Designing a nanobody against a bacterial HTH cro/C1-type domain-containing protein

How can a binder grip a surface where oily leucines lie among charged side chains? Burying hydrocarbon is generally favorable, but taking water away from a charge is costly unless a polar partner replaces it. This site on a bacterial HTH cro/C1-type domain-containing protein poses that problem.

Target sequence: MEQTFGKLIRQARKEKFYSQRQLAALLEVDFTYLSKLENDRADYSPKEDVIRGLARNLGLDEEELIFLAGRIPQHYEKFLKENNKSMTALFRRMQENPNFAQQIFEAAREVE

Starting nanobody: QVQLVESGGGSVQAGGSLRLSCAASGSTSRIYYYGWFRQAPGKEREGVAALKTSNGNTYYANSVKGRFTVSLDNAKNTVYLQMNSLKPEDTALYYCAARERSGLYVLRPEEYDYWGQGTQVTVSA

Predicted complex (target, then binder):
Amino acid sequence: MEQTFGKLIRQARKEKFYSQRQLAALLEVDFTYLSKLENDRADYSPKEDVIRGLARNLGLDEEELIFLAGRIPQHYEKFLKENNKSMTALFRRMQENPNFAQQIFEAAREVE
Amino acid sequence: QVQLVESGGGSVQAGGSLRLSCAASGSTSRIYYYGWFRQAPGKEREGVAALKTSNGNTYYANSVKGRFTVSLDNAKNTVYLQMNSLKPEDTALYYCAARERSGLYVLRPEEYDYWGQGTQVTVSA
Repeated sequence: MEQTFGKLIRQARKEKFYSQRQLAALLEVDFTYLSKLENDRADYSPKEDVIRGLARNLGLDEEELIFLAGRIPQHYEKFLKENNKSMTALFRRMQENPNFAQQIFEAAREVE
Repeated sequence: QVQLVESGGGSVQAGGSLRLSCAASGSTSRIYYYGWFRQAPGKEREGVAALKTSNGNTYYANSVKGRFTVSLDNAKNTVYLQMNSLKPEDTALYYCAARERSGLYVLRPEEYDYWGQGTQVTVSA
């Protein structure tokens, strides 16, 4: 199941027993914007700092939430620029070949 | 393999403070989060606080926010939980935990790979 960013945020907020107004106040964003975001109707994508605030207040990993919002964490920008050719090839191959993508994901989970 | 050893538990009166320590050893370089969890008699284990190792960001259960502080001493590979303004409902067996794997939810015990044996905290009225 592909839960949308908005549905995930709404579920996590309810689990923390926050109203939309309470969470919007904690994030210092417009209540109406948060409501639209949760319903997948926001006029613009949230900035990284808003996503990080959501993650911290809702007990979610910041980087995973940034990826779920369709963004890449800003601190990876240097790595992406320095490896732009390799990153282009990697993403293309992963999209074209699910078995290759799975192998890469498994390798990334290895420890030691 | 990561080993976690808690210390610092004990008995205090309500309003008091305790500082728990968790010494981490072994292959700690890939730890994404350290977490503190607790289990009171008759209840399920619950997340209390966690710290992301890459940037030091901290997360807290709402019931302890503002009273507890989690921190990490990288030089000693030791995680601390400073517990202030303790209440009788904070009485529980407290566990240190660590995880190497990705996971969206920071304070869920099923997301953690390594666990200590626990240290008892008892807060009397």

All structures and outcomes here are computed, so each verdict rests on a modelled interface and not on an experiment. Numbering is sequential along each chain, without an antibody scheme. Every swap is made in the binder's running best, and CDR1, CDR2 and CDR3 are its binding loops.

1. Binder Y33 (CDR1) hydrogen-bonds to target D61, while Y59 (CDR2) touches target R56 and G59 and bonds to the L60 backbone. In CDR3, Y105 rests on target L60, and V106 lies along target G59, L60 and D61. What would you expect Y33P+Y59H+Y105H+V106D to do to binding? Result: Weaken it greatly, the prediction says, so the starting design stays. No reliable pose emerges. An aspartate beside target D61 may be repelled, but no single swap can be blamed.

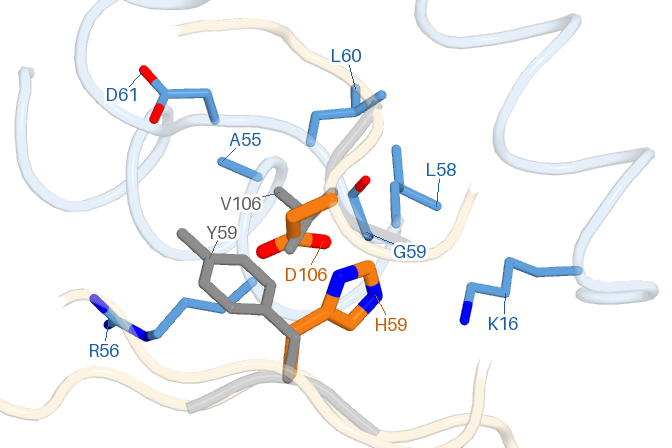
Y59H+V106D laid onto the earlier pose near target R56, G59, L60 and D61, with old side chains gray, new ones orange and target residues blue. The close-ups each come from a single predicted structure, whose polar contacts are dashed; only those that persist from model to model count as bonds in the text.

2. Binder L104 (CDR3) nestles against target L8, L60 and E64, and its backbone hydrogen-bonds to D61 and E64. Does L104H send predicted binding up, down or nowhere? Result: Far down, and the swap is dropped. The binder cannot be placed with confidence. Histidine is probably too polar for this leucine-lined spot.

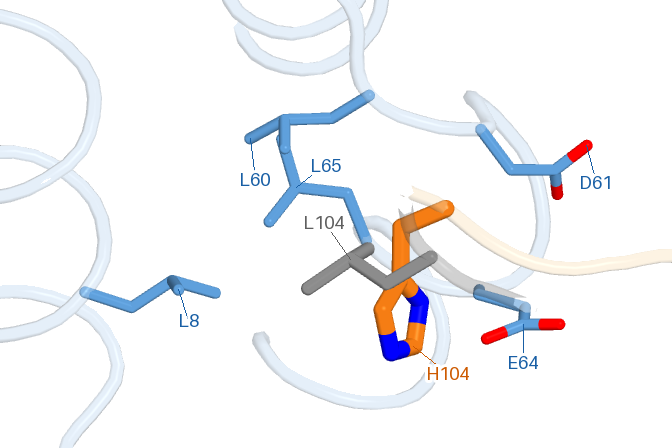
L104H laid onto the earlier pose near target L8, L60 and E64.

3. Binder K52 (CDR2) forms a salt bridge with target D61, S102 (CDR3) grazes target E64, and Y105 and V106 cover target L60. Can K52V+S102Y+Y105E+V106H be regarded as beneficial? Result: No, it is predicted to be highly detrimental and is discarded. There is no dependable pose to inspect. Removing a positive charge and adding a negative one plausibly suits this acidic site poorly.

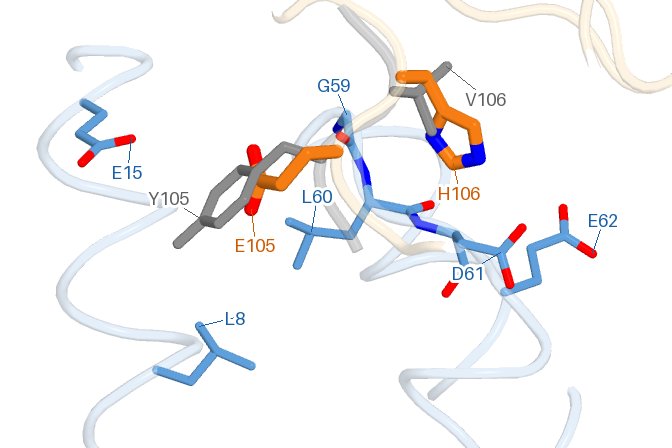
Y105E+V106H laid onto the earlier pose near target E15, L60 and D61.

4. The hydroxyl of binder Y33 hydrogen-bonds to target D61. What, if anything, should Y33F do to binding strength? Result: It is expected to weaken it, so tyrosine stays. Phenylalanine still touches D61 but cannot donate a hydrogen bond, suggesting that this carboxylate wants a donor at binder position 33.

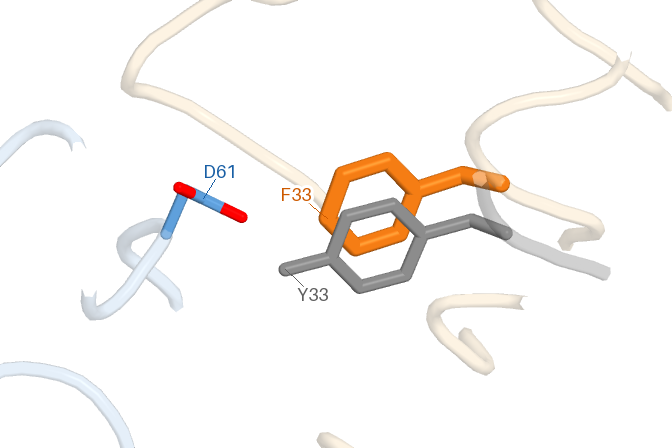
Y33F beside target D61.

5. Binder V106 pairs backbone to backbone with target G59 and lies against G59, L60 and D61. Up, down or flat: how does V106E affect modelled binding? Result: Sharply down, and valine is kept. No trustworthy complex is found. Glutamate probably brings an unwelcome charge into a snug contact beside acidic target D61.

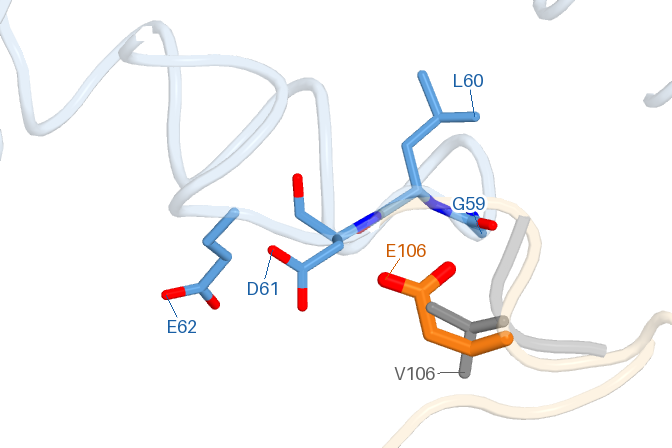
V106E laid onto the earlier pose near target G59, L60, D61 and E62.

6. Binder G103 (CDR3) offers a backbone hydrogen bond to target E64. Does G103S help engage the target? Result: No, it is computed to be detrimental, and glycine remains. Serine keeps the same bond, so the contacts do not explain the loss. The loop may need glycine's flexibility.

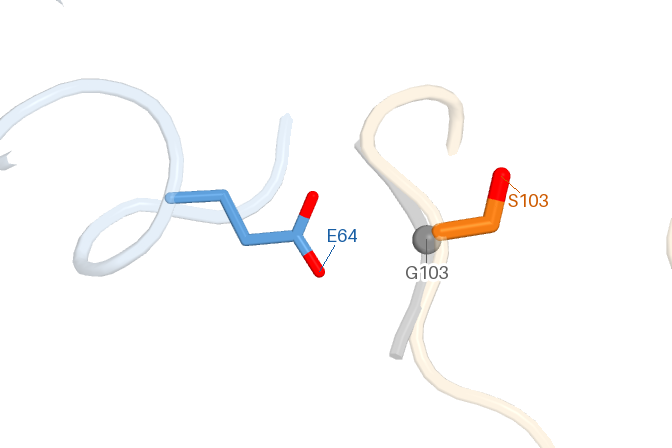
G103S beside target E64.

7. Binder Y32 (CDR1) has no lasting target contact, Y33 bonds to target D61, S102 brushes target E64, and L104 sits against target L8, L60 and E64. What do you expect from Y32L+Y33W+S102H+L104Y? Result: Stronger predicted binding, and all four swaps enter the running best. W33 both bonds to and leans on target D61, and H102 does likewise with target E64. Y104 touches target L8, E64 and now L68, keeping its backbone bond to D61, while binder L32 stays uninvolved. Elsewhere, binder R30 meets target R109, bonding to its backbone despite their like charges, and binder N62 and G103 lose bonds to target K16 and E64, respectively. Larger rings that combine packing with hydrogen bonding may explain the gain, though the credit cannot be divided.

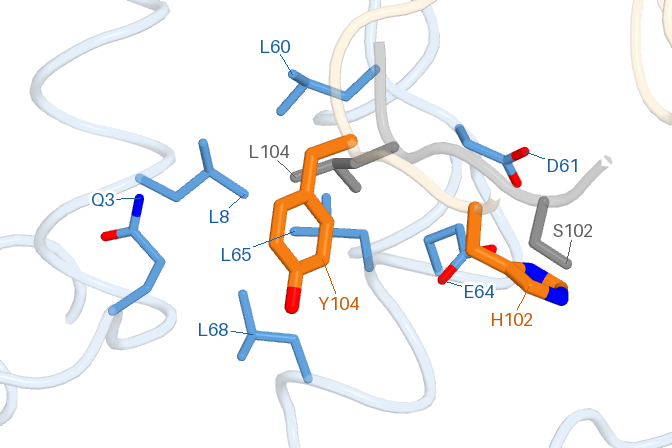
L104Y+S102H near target L8, D61, E64 and L68.

8. In the running best, binder Y105 lies against target L8, A12 and L60 and hydrogen-bonds to E15. Is predicted binding up, down or flat with Y105R? Result: Far down, so tyrosine stays. The binder adopts a different pose, with R105 salt-bridging target D49, touching V50 and approaching like-charged K47. The original nonpolar patch probably accommodates arginine badly.

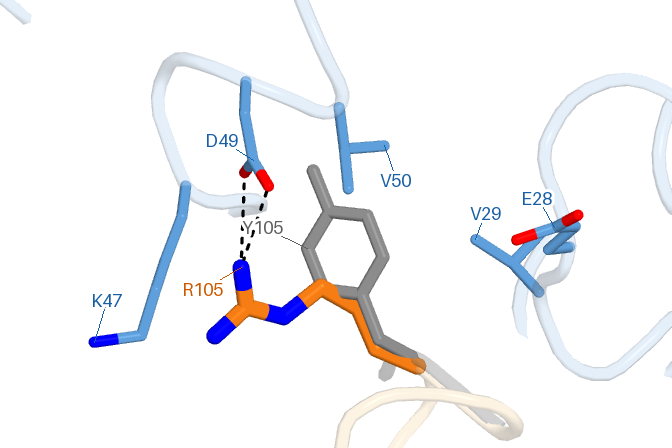
Y105R near target K47, D49 and V50, with the old binder laid onto the new pose.

9. Binder Y105 again starts on target L8, A12 and L60, bonded to E15. Can Y105M be counted as beneficial? Result: No, it is modelled as very harmful and is set aside. Methionine retains target A12 and L60 but loses L8 and the E15 bond. Hydrophobicity alone seems insufficient here.

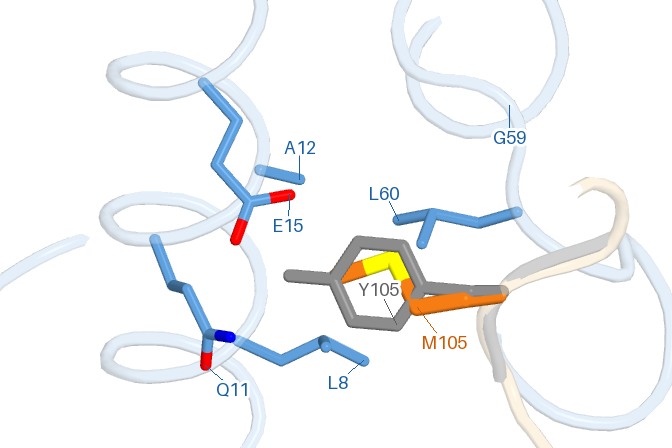
Y105M near target L8, A12, E15 and L60.

10. Binder R108 (CDR3) forms a salt bridge with target E15. What would you expect R108P to do to binding? Result: Strengthen it, by prediction, and proline joins the running best. P108 makes no persistent target contact, and binder R30 loses its backbone bond, packing and like-charge encounter with target R109. These contacts do not clearly explain the gain. Proline may steady CDR3, or reduced repulsion may help.

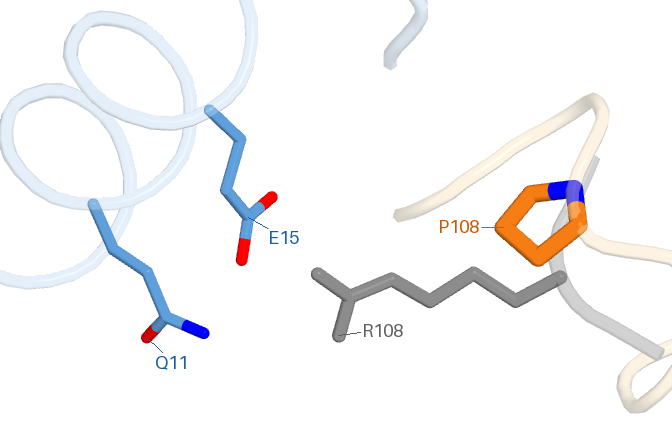
R108P near target Q11 and E15.

11. Binder R30 (CDR1) skims target R109 and V111, and N57 (CDR2) skims target R52 and E62. Binder Y59 bonds to target K16 and the G59 backbone while resting on R56 and G59, and Y104 covers target L8, E64 and L68. Up, down or flat for R30F+N57R+Y59I+Y104F? Result: Predicted binding goes down, and none is kept. F30 touches target E112, and R57 salt-bridges target E62 but sits near positive R52 and R56. I59 keeps only packing on target G59, whereas F104 preserves tyrosine's contacts. Repulsion at binder position 57 and lost bonds at 59 are plausible causes, neither tested alone.

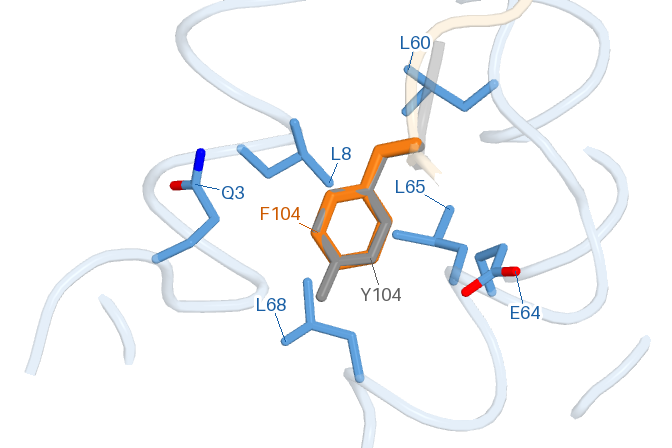
Y104F near target L8, E64 and L68.

12. Binder N55 (CDR2), H102 and Y105 hydrogen-bond to target E63, E64 and E15, respectively, while G103 grazes target D61 and E64. Is N55D+H102Q+G103S+Y105F good for engagement? Result: No, the computed loss is large, and the running best stands. D55 faces like-charged target E63, Q102 merely rests on target E64, and S103 remains marginal. F105 keeps target L8, A12 and L60 but loses E15. Binder V106 also slips off target D61, and R30 nears positive target R109. The missing bonds to glutamates probably hurt together.

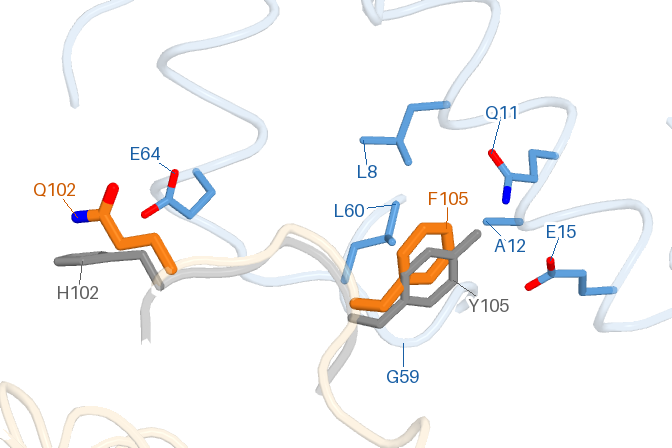
Y105F+H102Q near target L8, E15, L60 and E64.

13. Binder Y105 spans target L8, A12, L60 and E15. What should Y105N do to binding strength? Result: It is expected to weaken it greatly and is dropped. Asparagine only brushes target G59 and L60. Although it can donate hydrogen bonds, it seems too short to cover the patch or reach E15.

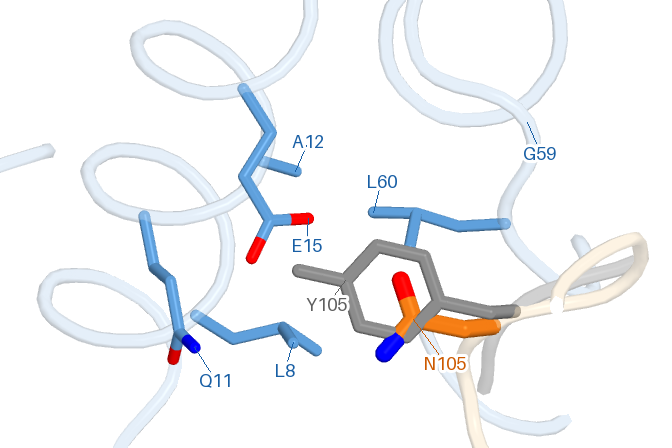
Y105N near target L8, A12, E15 and L60.

14. Binder W33 bonds to target D61, while Y104, Y105 and V106 cover the target's L8, L60 and L68 and bond to D61, E15 and G59. Up, down or flat with W33Y+Y104H+Y105I+V106I? Result: Modelled binding falls steeply, leaving the running best unchanged. No credible pose appears. The outcome fits the earlier trouble with histidine at 104 and with replacing Y105, but cannot tell us about V106I alone.

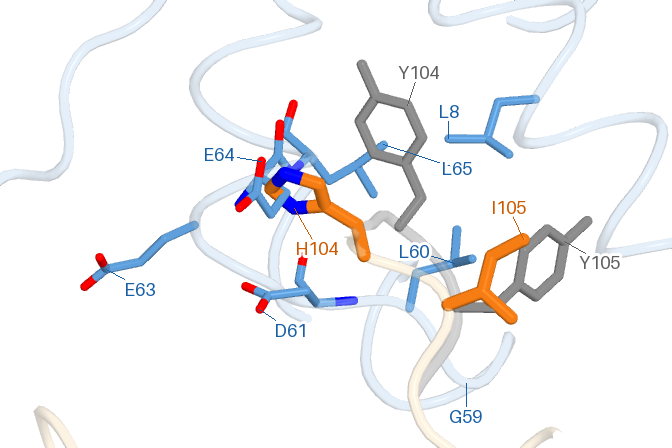
Y104H+Y105I laid onto the earlier pose near target L8, L60, D61 and E64.

15. Binder W33, N55 and H102 hydrogen-bond to target D61, E63 and E64, respectively, and T53 (CDR2) has no stable target partner. Can W33Y+T53R+N55D+H102I be regarded as beneficial? Result: No, it is predicted to be detrimental and is not adopted. Y33 keeps the bond to target D61, but neither it nor binder K52 packs there, and R53 finds no partner. D55 confronts target E63, and I102 only skims target E64 and R109. Poorer matching of the acidic stretch is the likely shared cause.

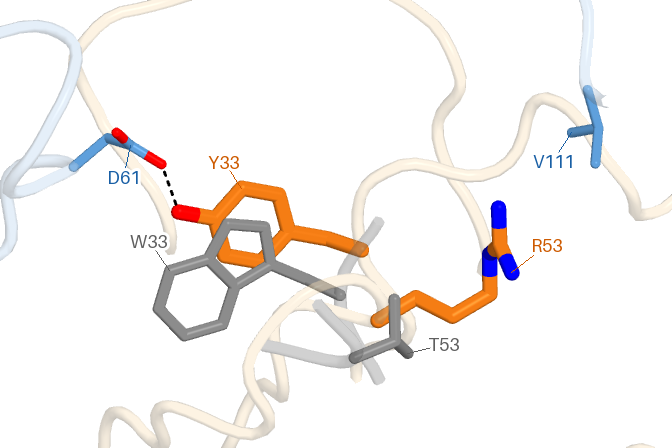
W33Y+T53R with target D61 and V111.

16. Binder R101 and E110 (CDR3) make no sustained target contact, whereas Y104 touches target L8, E64 and L68, and Y105 touches target L8, A12, E15 and L60. What do you expect R101K+Y104H+Y105H+E110G to do? Result: Weaken predicted binding greatly, so it is discarded. The binder's placement is uncertain. Smaller, more polar rings probably cover the leucines poorly, though the other swaps may contribute.

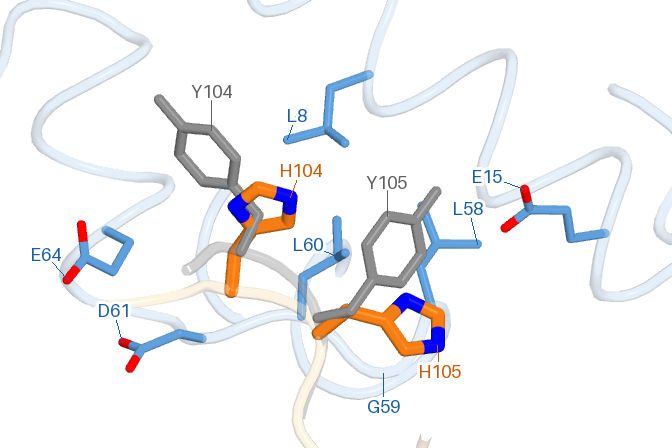
Y104H+Y105H laid onto the earlier pose near target L8, E15, L60 and E64.

The overall best comes from trial 10 and carries Y32L+Y33W+S102H+L104Y+R108P. It is predicted to be far better than the start, with moderate confidence in its modelled interface.

Final sequence: QVQLVESGGGSVQAGGSLRLSCAASGSTSRILWYGWFRQAPGKEREGVAALKTSNGNTYYANSVKGRFTVSLDNAKNTVYLQMNSLKPEDTALYYCAARERHGYYVLPPEEYDYWGQGTQVTVSA

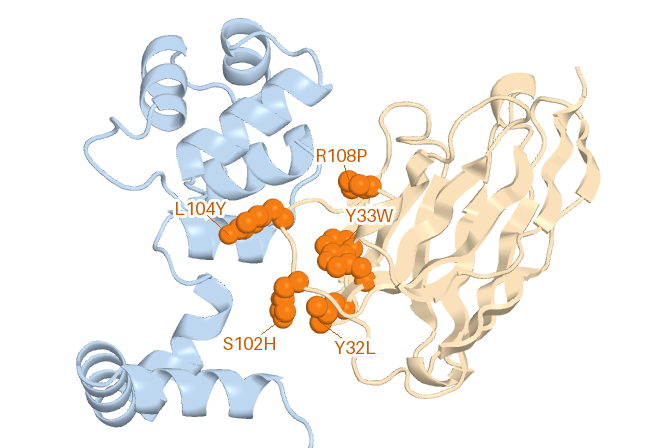
The whole final complex, with the target pale blue, the binder pale orange and side chains that differ from the start as orange spheres.

The predictions favor a CDR3 that covers the target's leucines while pairing with the backbone of target G59 and D61. Binder position 104 suits a large, mostly nonpolar side chain, and 106 suits valine. At 105, tyrosine both covers target L8, A12 and L60 and bonds to E15, and every variant replacing it fares far worse.

Around this core, the predictions favor partners for the target's acids: binder W33 and K52 for D61, N55 for E63, and H102 for E64. Binder Y59 adds bonds to target K16 and G59. Glycine is preferred to serine at 103, and proline to a salt-bridging arginine at 108. The things to avoid are histidine at 104, losing the donor at 33, and negative charge facing the target's acidic stretch, clearly at 106 and possibly at 55.